Mutating an antibody Fv against an archaeal DUF211 protein

The target, a DUF211 domain-containing protein from a Micrarchaeota archaeon: MEDVRVRKIVLDVLKPMEPSILEVARNITALEGVDGVYIDLLEIDKKVENVKIAVRGKNLSYFEINQVIESTGATIHSIDHAYTVREGTPRYEGFD

The starting antibody Fv, heavy-chain and light-chain variable domains: VH: EVQLVESGGGLVQPGGSLRLSCAASGFTDDFIDIHWVRQAPGKGLEWVAYINDVVILTYYADSVKGRFTISADTSKNTAYLQMNSLRAEDTAVYYCARDAGLGGGIYIRDGEFPYWGQGTLVTVSS VL: DIQMTQSPSSLSASVGDRVTITCRASQSIYSSLAWYQQKPGKAPKLLIYSASSLQSGVPSRFSGSRSGTDFTLTISSLQPEDFATYYCQQGLLFPLTFGQGTKVEIK

A model of the two together, with the target as the first chain:
Amino acid sequence: MEDVRVRKIVLDVLKPMEPSILEVARNITALEGVDGVYIDLLEIDKKVENVKIAVRGKNLSYFEINQVIESTGATIHSIDHAYTVREGTPRYEGFD
Amino acid sequence: EVQLVESGGGLVQPGGSLRLSCAASGFTDDFIDIHWVRQAPGKGLEWVAYINDVVILTYYADSVKGRFTISADTSKNTAYLQMNSLRAEDTAVYYCARDAGLGGGIYIRDGEFPYWGQGTLVTVSS
Amino acid sequence: DIQMTQSPSSLSASVGDRVTITCRASQSIYSSLAWYQQKPGKAPKLLIYSASSLQSGVPSRFSGSRSGTDFTLTISSLQPEDFATYYCQQGLLFPLTFGQGTKVEIK
Repeated sequence: MEDVRVRKIVLDVLKPMEPSILEVARNITALEGVDGVYIDLLEIDKKVENVKIAVRGKNLSYFEINQVIESTGATIHSIDHAYTVREGTPRYEGFD
Repeated sequence: EVQLVESGGGLVQPGGSLRLSCAASGFTDDFIDIHWVRQAPGKGLEWVAYINDVVILTYYADSVKGRFTISADTSKNTAYLQMNSLRAEDTAVYYCARDAGLGGGIYIRDGEFPYWGQGTLVTVSS
Repeated sequence: DIQMTQSPSSLSASVGDRVTITCRASQSIYSSLAWYQQKPGKAPKLLIYSASSLQSGVPSRFSGSRSGTDFTLTISSLQPEDFATYYCQQGLLFPLTFGQGTKVEIK
């Protein structure tokens, strides 16, 4: 457990219209260990937004990311992708 | 310098196949976020397909769904459009285009394209 | 799908004229609307993003505005280099869609 680092997660999230996607991205990016946040808007339905959020970093905390997301009234519907490495693995930014 | 370069266009018969490439350079981020937009001779712009290899997402216009496949090779900073079962109405200049991003490690798709390649011509003719 | 209805399809104007092109979205797209200029044989060039924000390097004679689902591109004083085709495009939801274009011809 302590030897494993989460480098990327991709989340399917249902959020209220407020706060904005930009504010959500800024709040997640402010977390320690987060290098970047990528958000795509998939659908708008009755003042609710379905978004796909990718978070990159050196050692991500799902718990902290979820707390930021839930603080907005949003819900993570699924983790669609996760990239984990053993501690000491050289940084790898993309998949081949 | 930020640059998008398309390649792979040419003349092909109906029912044939071509693979287009969009090579990106000069961007500070290390992911693929590429749209294909086409323009038939004398006609308007038509969005065709999208790939984002960070959120792991692809979309297609209904007119090409099932015939075209978009893919990416992150190590080469290149997106590909595999075009199969080509029809005369697919004749167009194909552009690749990209959103700007916000900086500071934040990227939100705005669907607005400050970056375009110069285009590659695909002609589907008997 | 979100349809973008652009008008007029073409217009003729003199250098110095004020030119207005309109674009209507079939549903709310908020301010997720871009305007492009395209000259023959060239890729489109982004003029206006987010309905009213001027892209870097674009002359201030270009401006954009929004009223509900109606969007307007204005060229305050037409110049010879503004002879081109103009497109609106919504960027909110897939499939992304363009208006059919407006060809601006100089008399």

The site centres on the target strand from Asp35 to Ile44. Around it lie a helix carrying Ile21, Leu22, Ala25, Arg26 and Thr29, a loop with Met17, and further strands bearing Lys8, Lys52, Ala54, Arg56 and His81. Numbering is sequential along each chain and follows no antibody scheme. Nothing here was measured: all structures and binding effects are computed.

The first step pairs heavy-chain Leu102Phe and Gly105Ser in CDR-H3. The starting design has no reliable placement on the target, so neither old residue has known partners. The pair weakens predicted affinity. The variant's placement is also uncertain, leaving no contacts to explain the loss.

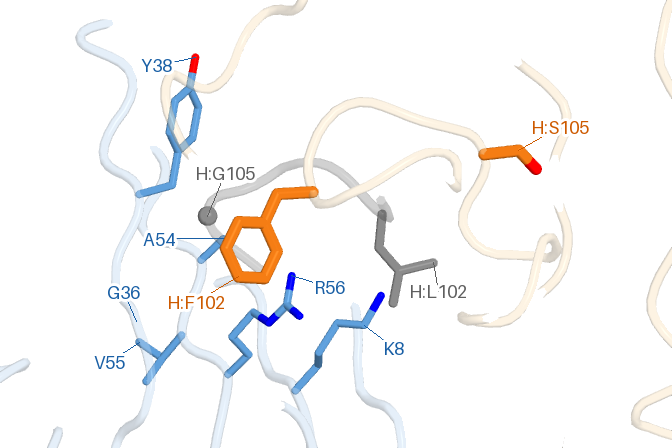
Heavy-chain Leu102Phe and Gly105Ser near target Tyr38 and Arg56, the old binder overlaid on the new pose, with old side chains gray, new ones orange and target residues blue. Throughout, dashed lines are the polar contacts of just the one model drawn; the description keeps to bonds found in a majority of the models.

Next comes light-chain Ser32Lys in CDR-L1, again with no defined contacts to start from. Swap in the lysine and the Fv is expected to bind about as before. It finds no consistent partner on the target, which may be why the added charge matters so little. The starting design stays.

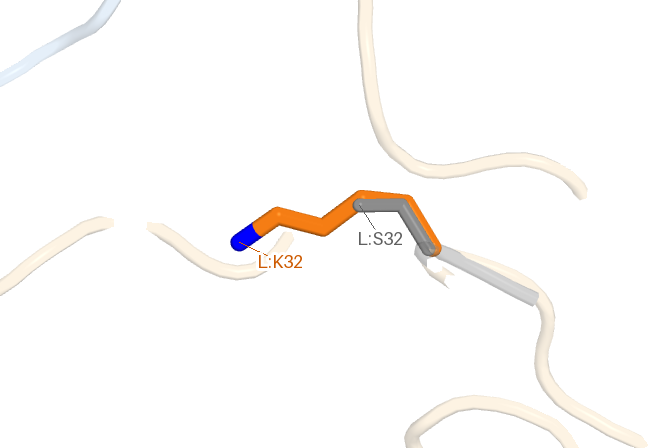
Light-chain Ser32Lys, with no target residue near enough to draw.

Heavy-chain Arg109Phe and light-chain Leu92Phe put aromatic rings into both CDR3 loops, at positions with no established partners. Modelled binding drops. The complex remains ill-defined, and the loss cannot be assigned to either mutation.

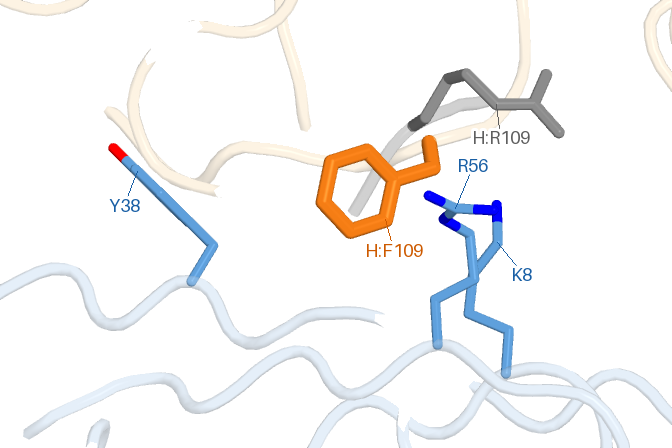
Heavy-chain Arg109Phe with target Lys8, Tyr38 and Arg56, the old binder overlaid on the new pose.

Heavy-chain Ile108Phe replaces a branched CDR-H3 side chain, its contacts unknown, with a larger, flat one. All told, this variant is predicted to bind more weakly. The ring may be harder to accommodate, though there is no trustworthy pose to check that against.

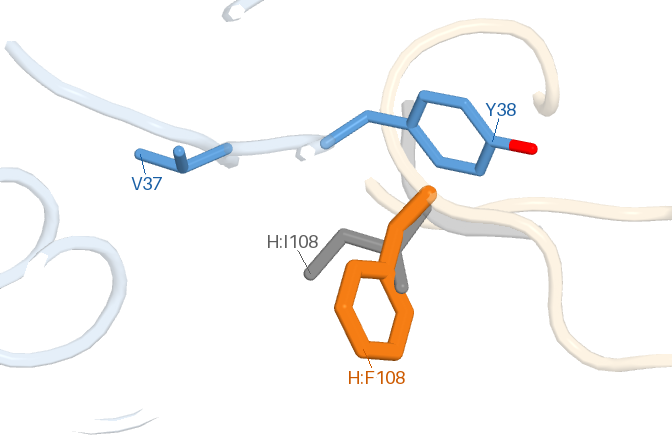
Heavy-chain Ile108Phe with target Val37 and Tyr38, the old binder overlaid on the new pose.

Heavy-chain Gly105Ala adds a methyl group to the same unplaced loop. It leaves predicted affinity essentially as it is and is not kept. With the binding mode still unsettled, this says little about what the position tolerates in a formed interface.

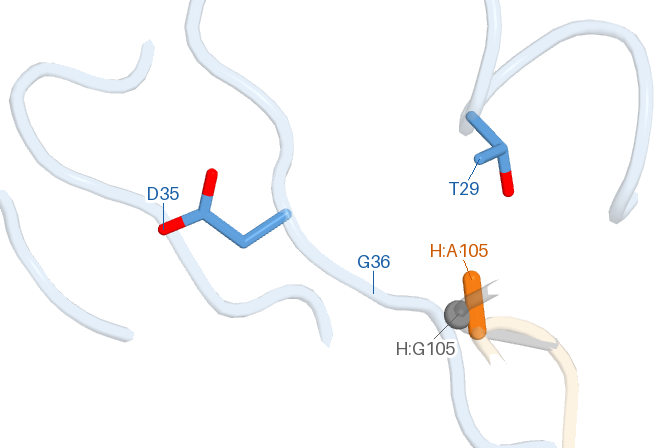
Heavy-chain Gly105Ala with target Thr29, Asp35 and Gly36.

Heavy-chain Val55Ala shortens a CDR-H2 side chain, while light-chain Tyr30Phe removes a hydroxyl from CDR-L1. Neither old residue has assignable contacts. With both swapped in, the model gives a weaker binder. It still cannot place the Fv, so the cause is unclear.

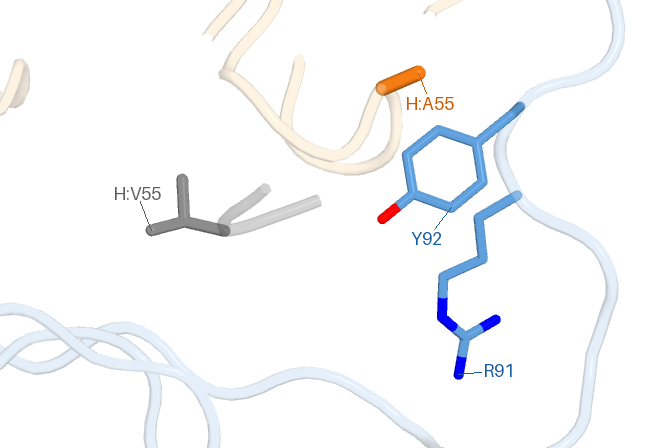
Heavy-chain Val55Ala with target Arg91 and Tyr92, the old binder overlaid on the new pose.

Heavy-chain Tyr50Trp enlarges an aromatic residue at the start of CDR-H2, also without known partners. Computed binding holds roughly steady. No dependable pose emerges, and the starting sequence remains the best design so far.

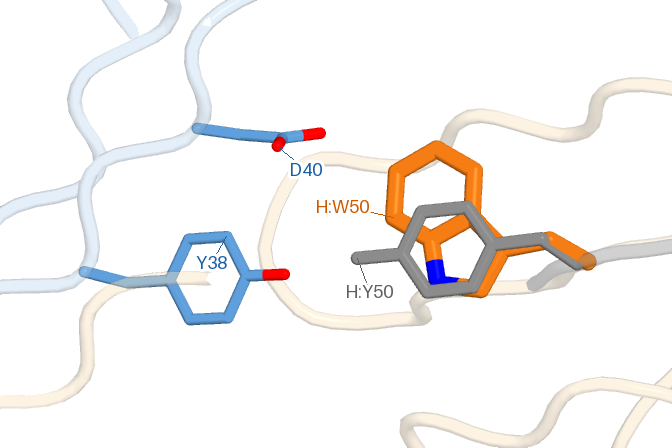
Heavy-chain Tyr50Trp with target Tyr38 and Asp40.

Heavy-chain Val55Leu and Leu57Ile reshape two aliphatic CDR-H2 residues whose contacts are likewise undefined. This variant is predicted to bind far more strongly and becomes the best design so far. The Fv now has a well-defined position. Heavy-chain Leu55 lies against target Tyr38, Asp40, Lys52, Ile53 and Ala54, while heavy-chain Ile57 rests on target Asp40 and Lys52. Leucine reaches one carbon farther than valine, plausibly enough to bridge two strands and cover the nonpolar parts of their side chains. This step alone cannot divide the credit between the mutations.

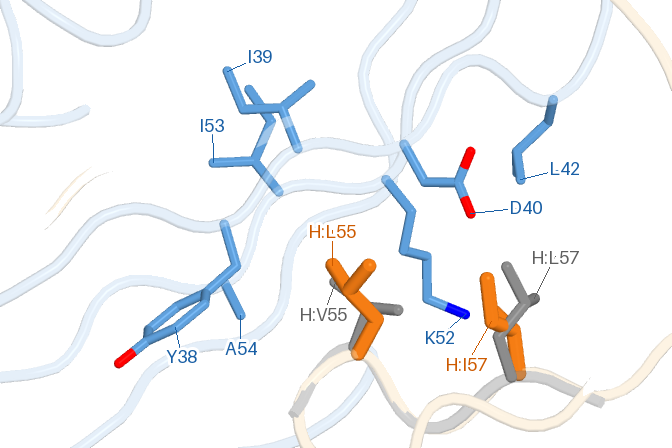
Heavy-chain Val55Leu and Leu57Ile with target Tyr38, Asp40, Lys52, Ile53 and Ala54.

Heavy-chain Phe31Leu alters a CDR-H1 residue that leans on target Tyr38. The mutation lowers predicted affinity and is set aside. Leucine still reaches Tyr38, but probably makes a poorer partner for that ring than another aromatic does. Elsewhere, light-chain Leu93 loses touch with target Ile44.

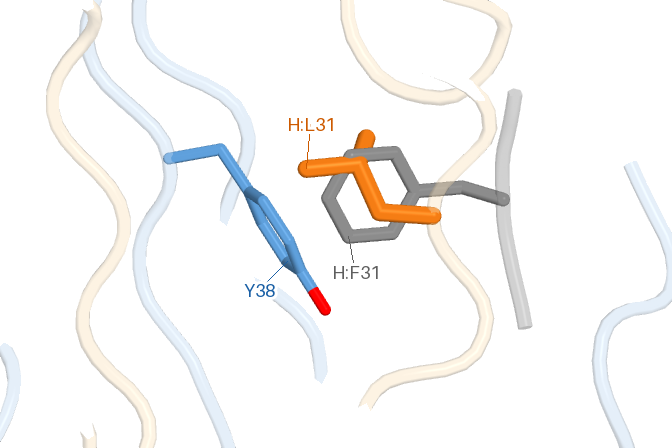
Heavy-chain Phe31Leu beside target Tyr38.

The next step combines heavy-chain Asp33Ala, at a CDR-H1 position with no persistent target contact, and light-chain Tyr30Phe, whose tyrosine sits against target Met17. Swap these in and the Fv is expected to be a much stronger binder, so both are carried forward. Heavy-chain Ala33 makes no lasting contact either, and light-chain Phe30 stays on Met17. Heavy-chain Tyr50 now meets target Asp40, while light-chain Leu93 again leaves target Ile44. These small shifts hardly explain so large a gain. Removing a carboxylate may ease the approach to an acidic strand, and phenylalanine may suit methionine better, but neither mutation is tested alone.

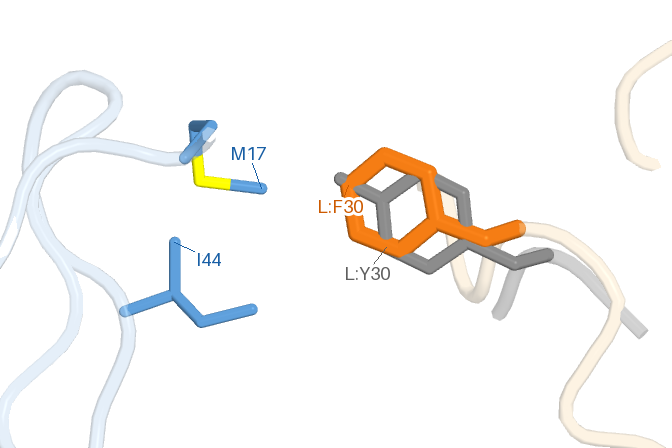
Light-chain Tyr30Phe with target Met17 and Ile44.

Light-chain Phe94Arg changes a CDR-L3 residue that only grazes target Leu41. Binding rises, according to the model, and the arginine joins the best design so far. It forms a salt bridge with target Asp40, so the likely gain comes from trading an underused ring for a complementary charge. The heavy chain adjusts too: Leu55 picks up target Ile39, and Ile56 gains a backbone hydrogen bond to target Lys52. Heavy-chain Tyr50 and Leu55 stop packing against target Asp40, and heavy-chain Tyr59 leaves target Leu42.

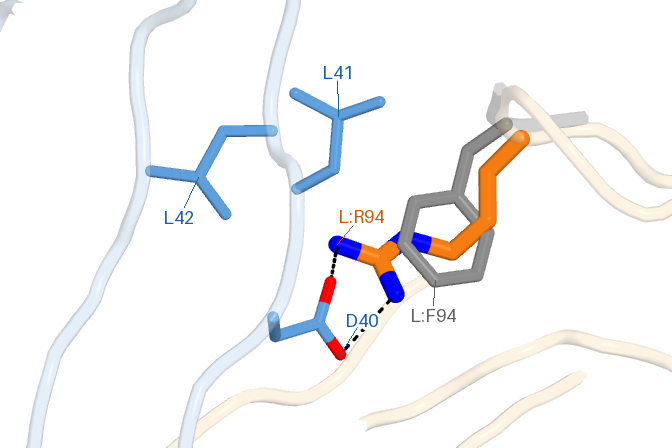
Light-chain Phe94Arg with target Asp40, Leu41 and Leu42.

Heavy-chain Val54Pro and Gly105Ala come next. Val54 touches target Tyr38 and Arg56 and hydrogen-bonds through its backbone to target Lys8, while Gly105 pairs backbone to backbone with target Val37. Altogether, the variant binds far more weakly in the prediction and is dropped. Both hydrogen bonds and the Tyr38 contact survive, but the proline misses Arg56. Heavy-chain Leu55 regains target Asp40, and light-chain Arg94 adds a hydrogen bond to the backbone of target Leu41. The contacts account poorly for the loss. Either mutation could strain its loop by restricting the backbone, and the alanine's earlier neutrality in an unplaced design does not clear it.

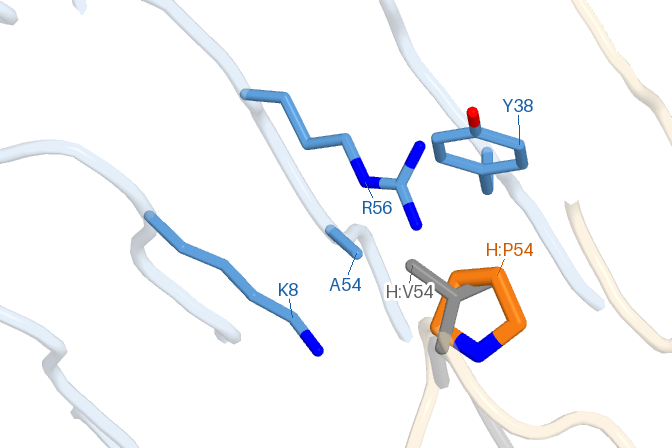
Heavy-chain Val54Pro with target Lys8, Tyr38, Ala54 and Arg56.

Heavy-chain Ile56Asp is paired with heavy-chain Tyr107Val. Besides its backbone bond to target Lys52, Ile56 touches target His81. Tyr107 lies against target Tyr38 and makes main-chain hydrogen bonds with target Val37 and Ile39, like an extra strand. The pair sharply weakens predicted affinity and is discarded. The Fv no longer settles into a defined position. Putting a charge in place of a hydrophobic contact and removing a ring from beside Tyr38 could each be responsible.

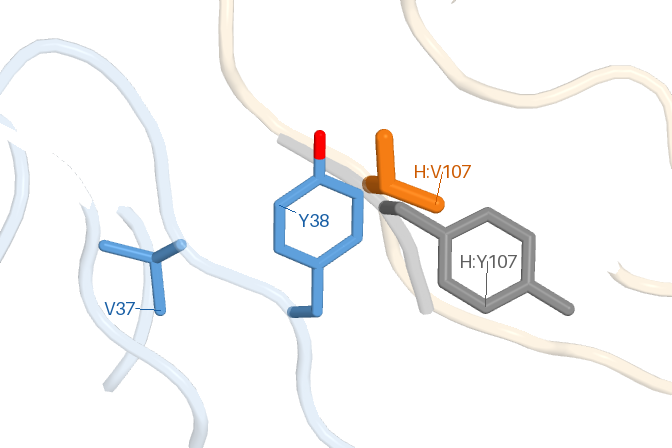
Heavy-chain Tyr107Val with target Val37 and Tyr38.

Heavy-chain Gly105Asp and Arg109Thr alter both ends of that strand-like segment. Gly105 bonds to target Val37. Arg109 pairs with the backbone of target Ile39, lies along Asp40 in a salt bridge, and hydrogen-bonds to the backbone of Leu41. With these swapped in, the modelled Fv is a far weaker binder, and neither is kept. Its placement becomes unreliable. Threonine has neither arginine's charge nor its reach, and the new aspartate may be unwelcome near target Asp35, though the two effects cannot be separated.

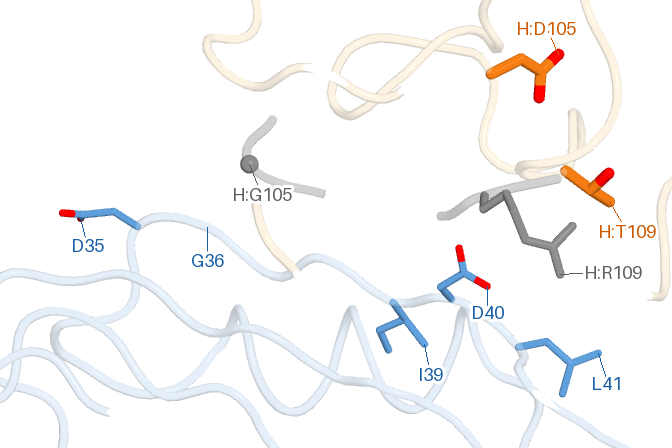
Heavy-chain Arg109Thr and Gly105Asp with target Asp35, Ile39, Asp40 and Leu41, the variant overlaid on the earlier design's pose.

Heavy-chain Ile56Trp and Arg109Trp put indoles where the isoleucine meets target Lys52 and His81 and the arginine engages target Ile39, Asp40 and Leu41. Computed binding falls steeply, so the best design so far stands. Again no clear pose remains. Tryptophan cannot replace the salt bridge and may crowd either site. Every replacement of heavy-chain Arg109 has fared worse, which fits a need for its charge, but each came with a second mutation.

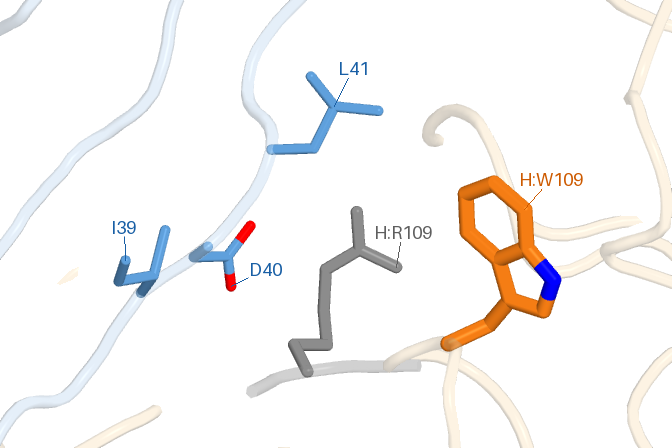
Heavy-chain Arg109Trp with target Ile39, Asp40 and Leu41, the variant overlaid on the earlier design's pose.

Heavy-chain Leu55Val restores the original residue where leucine now contacts target Tyr38, Ile39, Lys52, Ile53 and Ala54. All told, the variant is predicted to bind far more weakly, and leucine stays. The defined pose disappears even with heavy-chain Ile57 and the later gains in place. This isolates Leu55 as crucial in this background, probably because valine is too short to fill the patch.

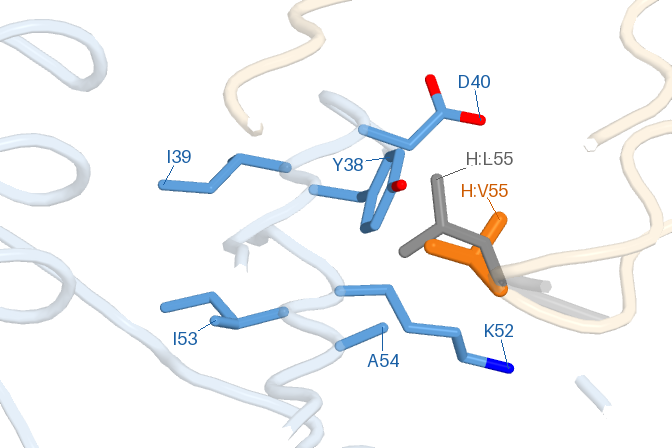
Heavy-chain Leu55Val with target Tyr38, Ile39, Asp40, Lys52, Ile53 and Ala54.

The best design overall carries heavy-chain Asp33Ala, Val55Leu and Leu57Ile with light-chain Tyr30Phe and Phe94Arg. It has a confidently modelled interface and far better predicted binding than the start.

Its sequence is: VH: EVQLVESGGGLVQPGGSLRLSCAASGFTDDFIAIHWVRQAPGKGLEWVAYINDVLIITYYADSVKGRFTISADTSKNTAYLQMNSLRAEDTAVYYCARDAGLGGGIYIRDGEFPYWGQGTLVTVSS VL: DIQMTQSPSSLSASVGDRVTITCRASQSIFSSLAWYQQKPGKAPKLLIYSASSLQSGVPSRFSGSRSGTDFTLTISSLQPEDFATYYCQQGLLRPLTFGQGTKVEIK

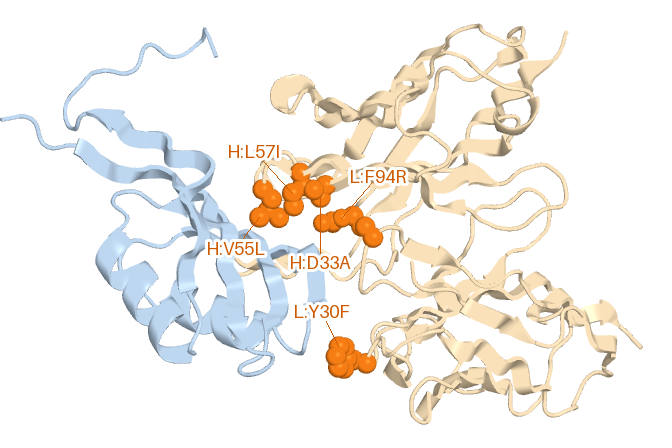
The final complex, with the target pale blue, the binder pale orange and side chains that differ from the start as orange spheres.

For this target, the predictions favor a binder that pairs with the exposed strand and covers the surfaces on both sides. Heavy-chain Gly105, Tyr107 and Arg109 supply the backbone bonds to target Val37 and Ile39, while the intervening Ile106 and Ile108 set aliphatic side chains against the helix. On the sheet, the best-supported choices are leucine at heavy-chain 55, flanked by Val54, Ile56 and Ile57, and an aromatic at heavy-chain 31 for target Tyr38.

Target Asp40 suits positive charge and hydrogen-bond donors, provided by light-chain Arg94 and heavy-chain Arg109 and Tyr50, while target Arg56 pairs with heavy-chain Asp30. At the edge, light-chain Phe30 covers target Met17, and light-chain Leu92 and Leu93 cover the region from target Leu41 to Ile44.

The predictions argue most directly against shortening heavy-chain Leu55 or removing the ring at heavy-chain 31. With less certainty, they also disfavor a ring at heavy-chain 108, losing heavy-chain Tyr107 or Arg109, and putting proline, aspartate or tryptophan into the closely fitted stretches of CDR-H2 and CDR-H3.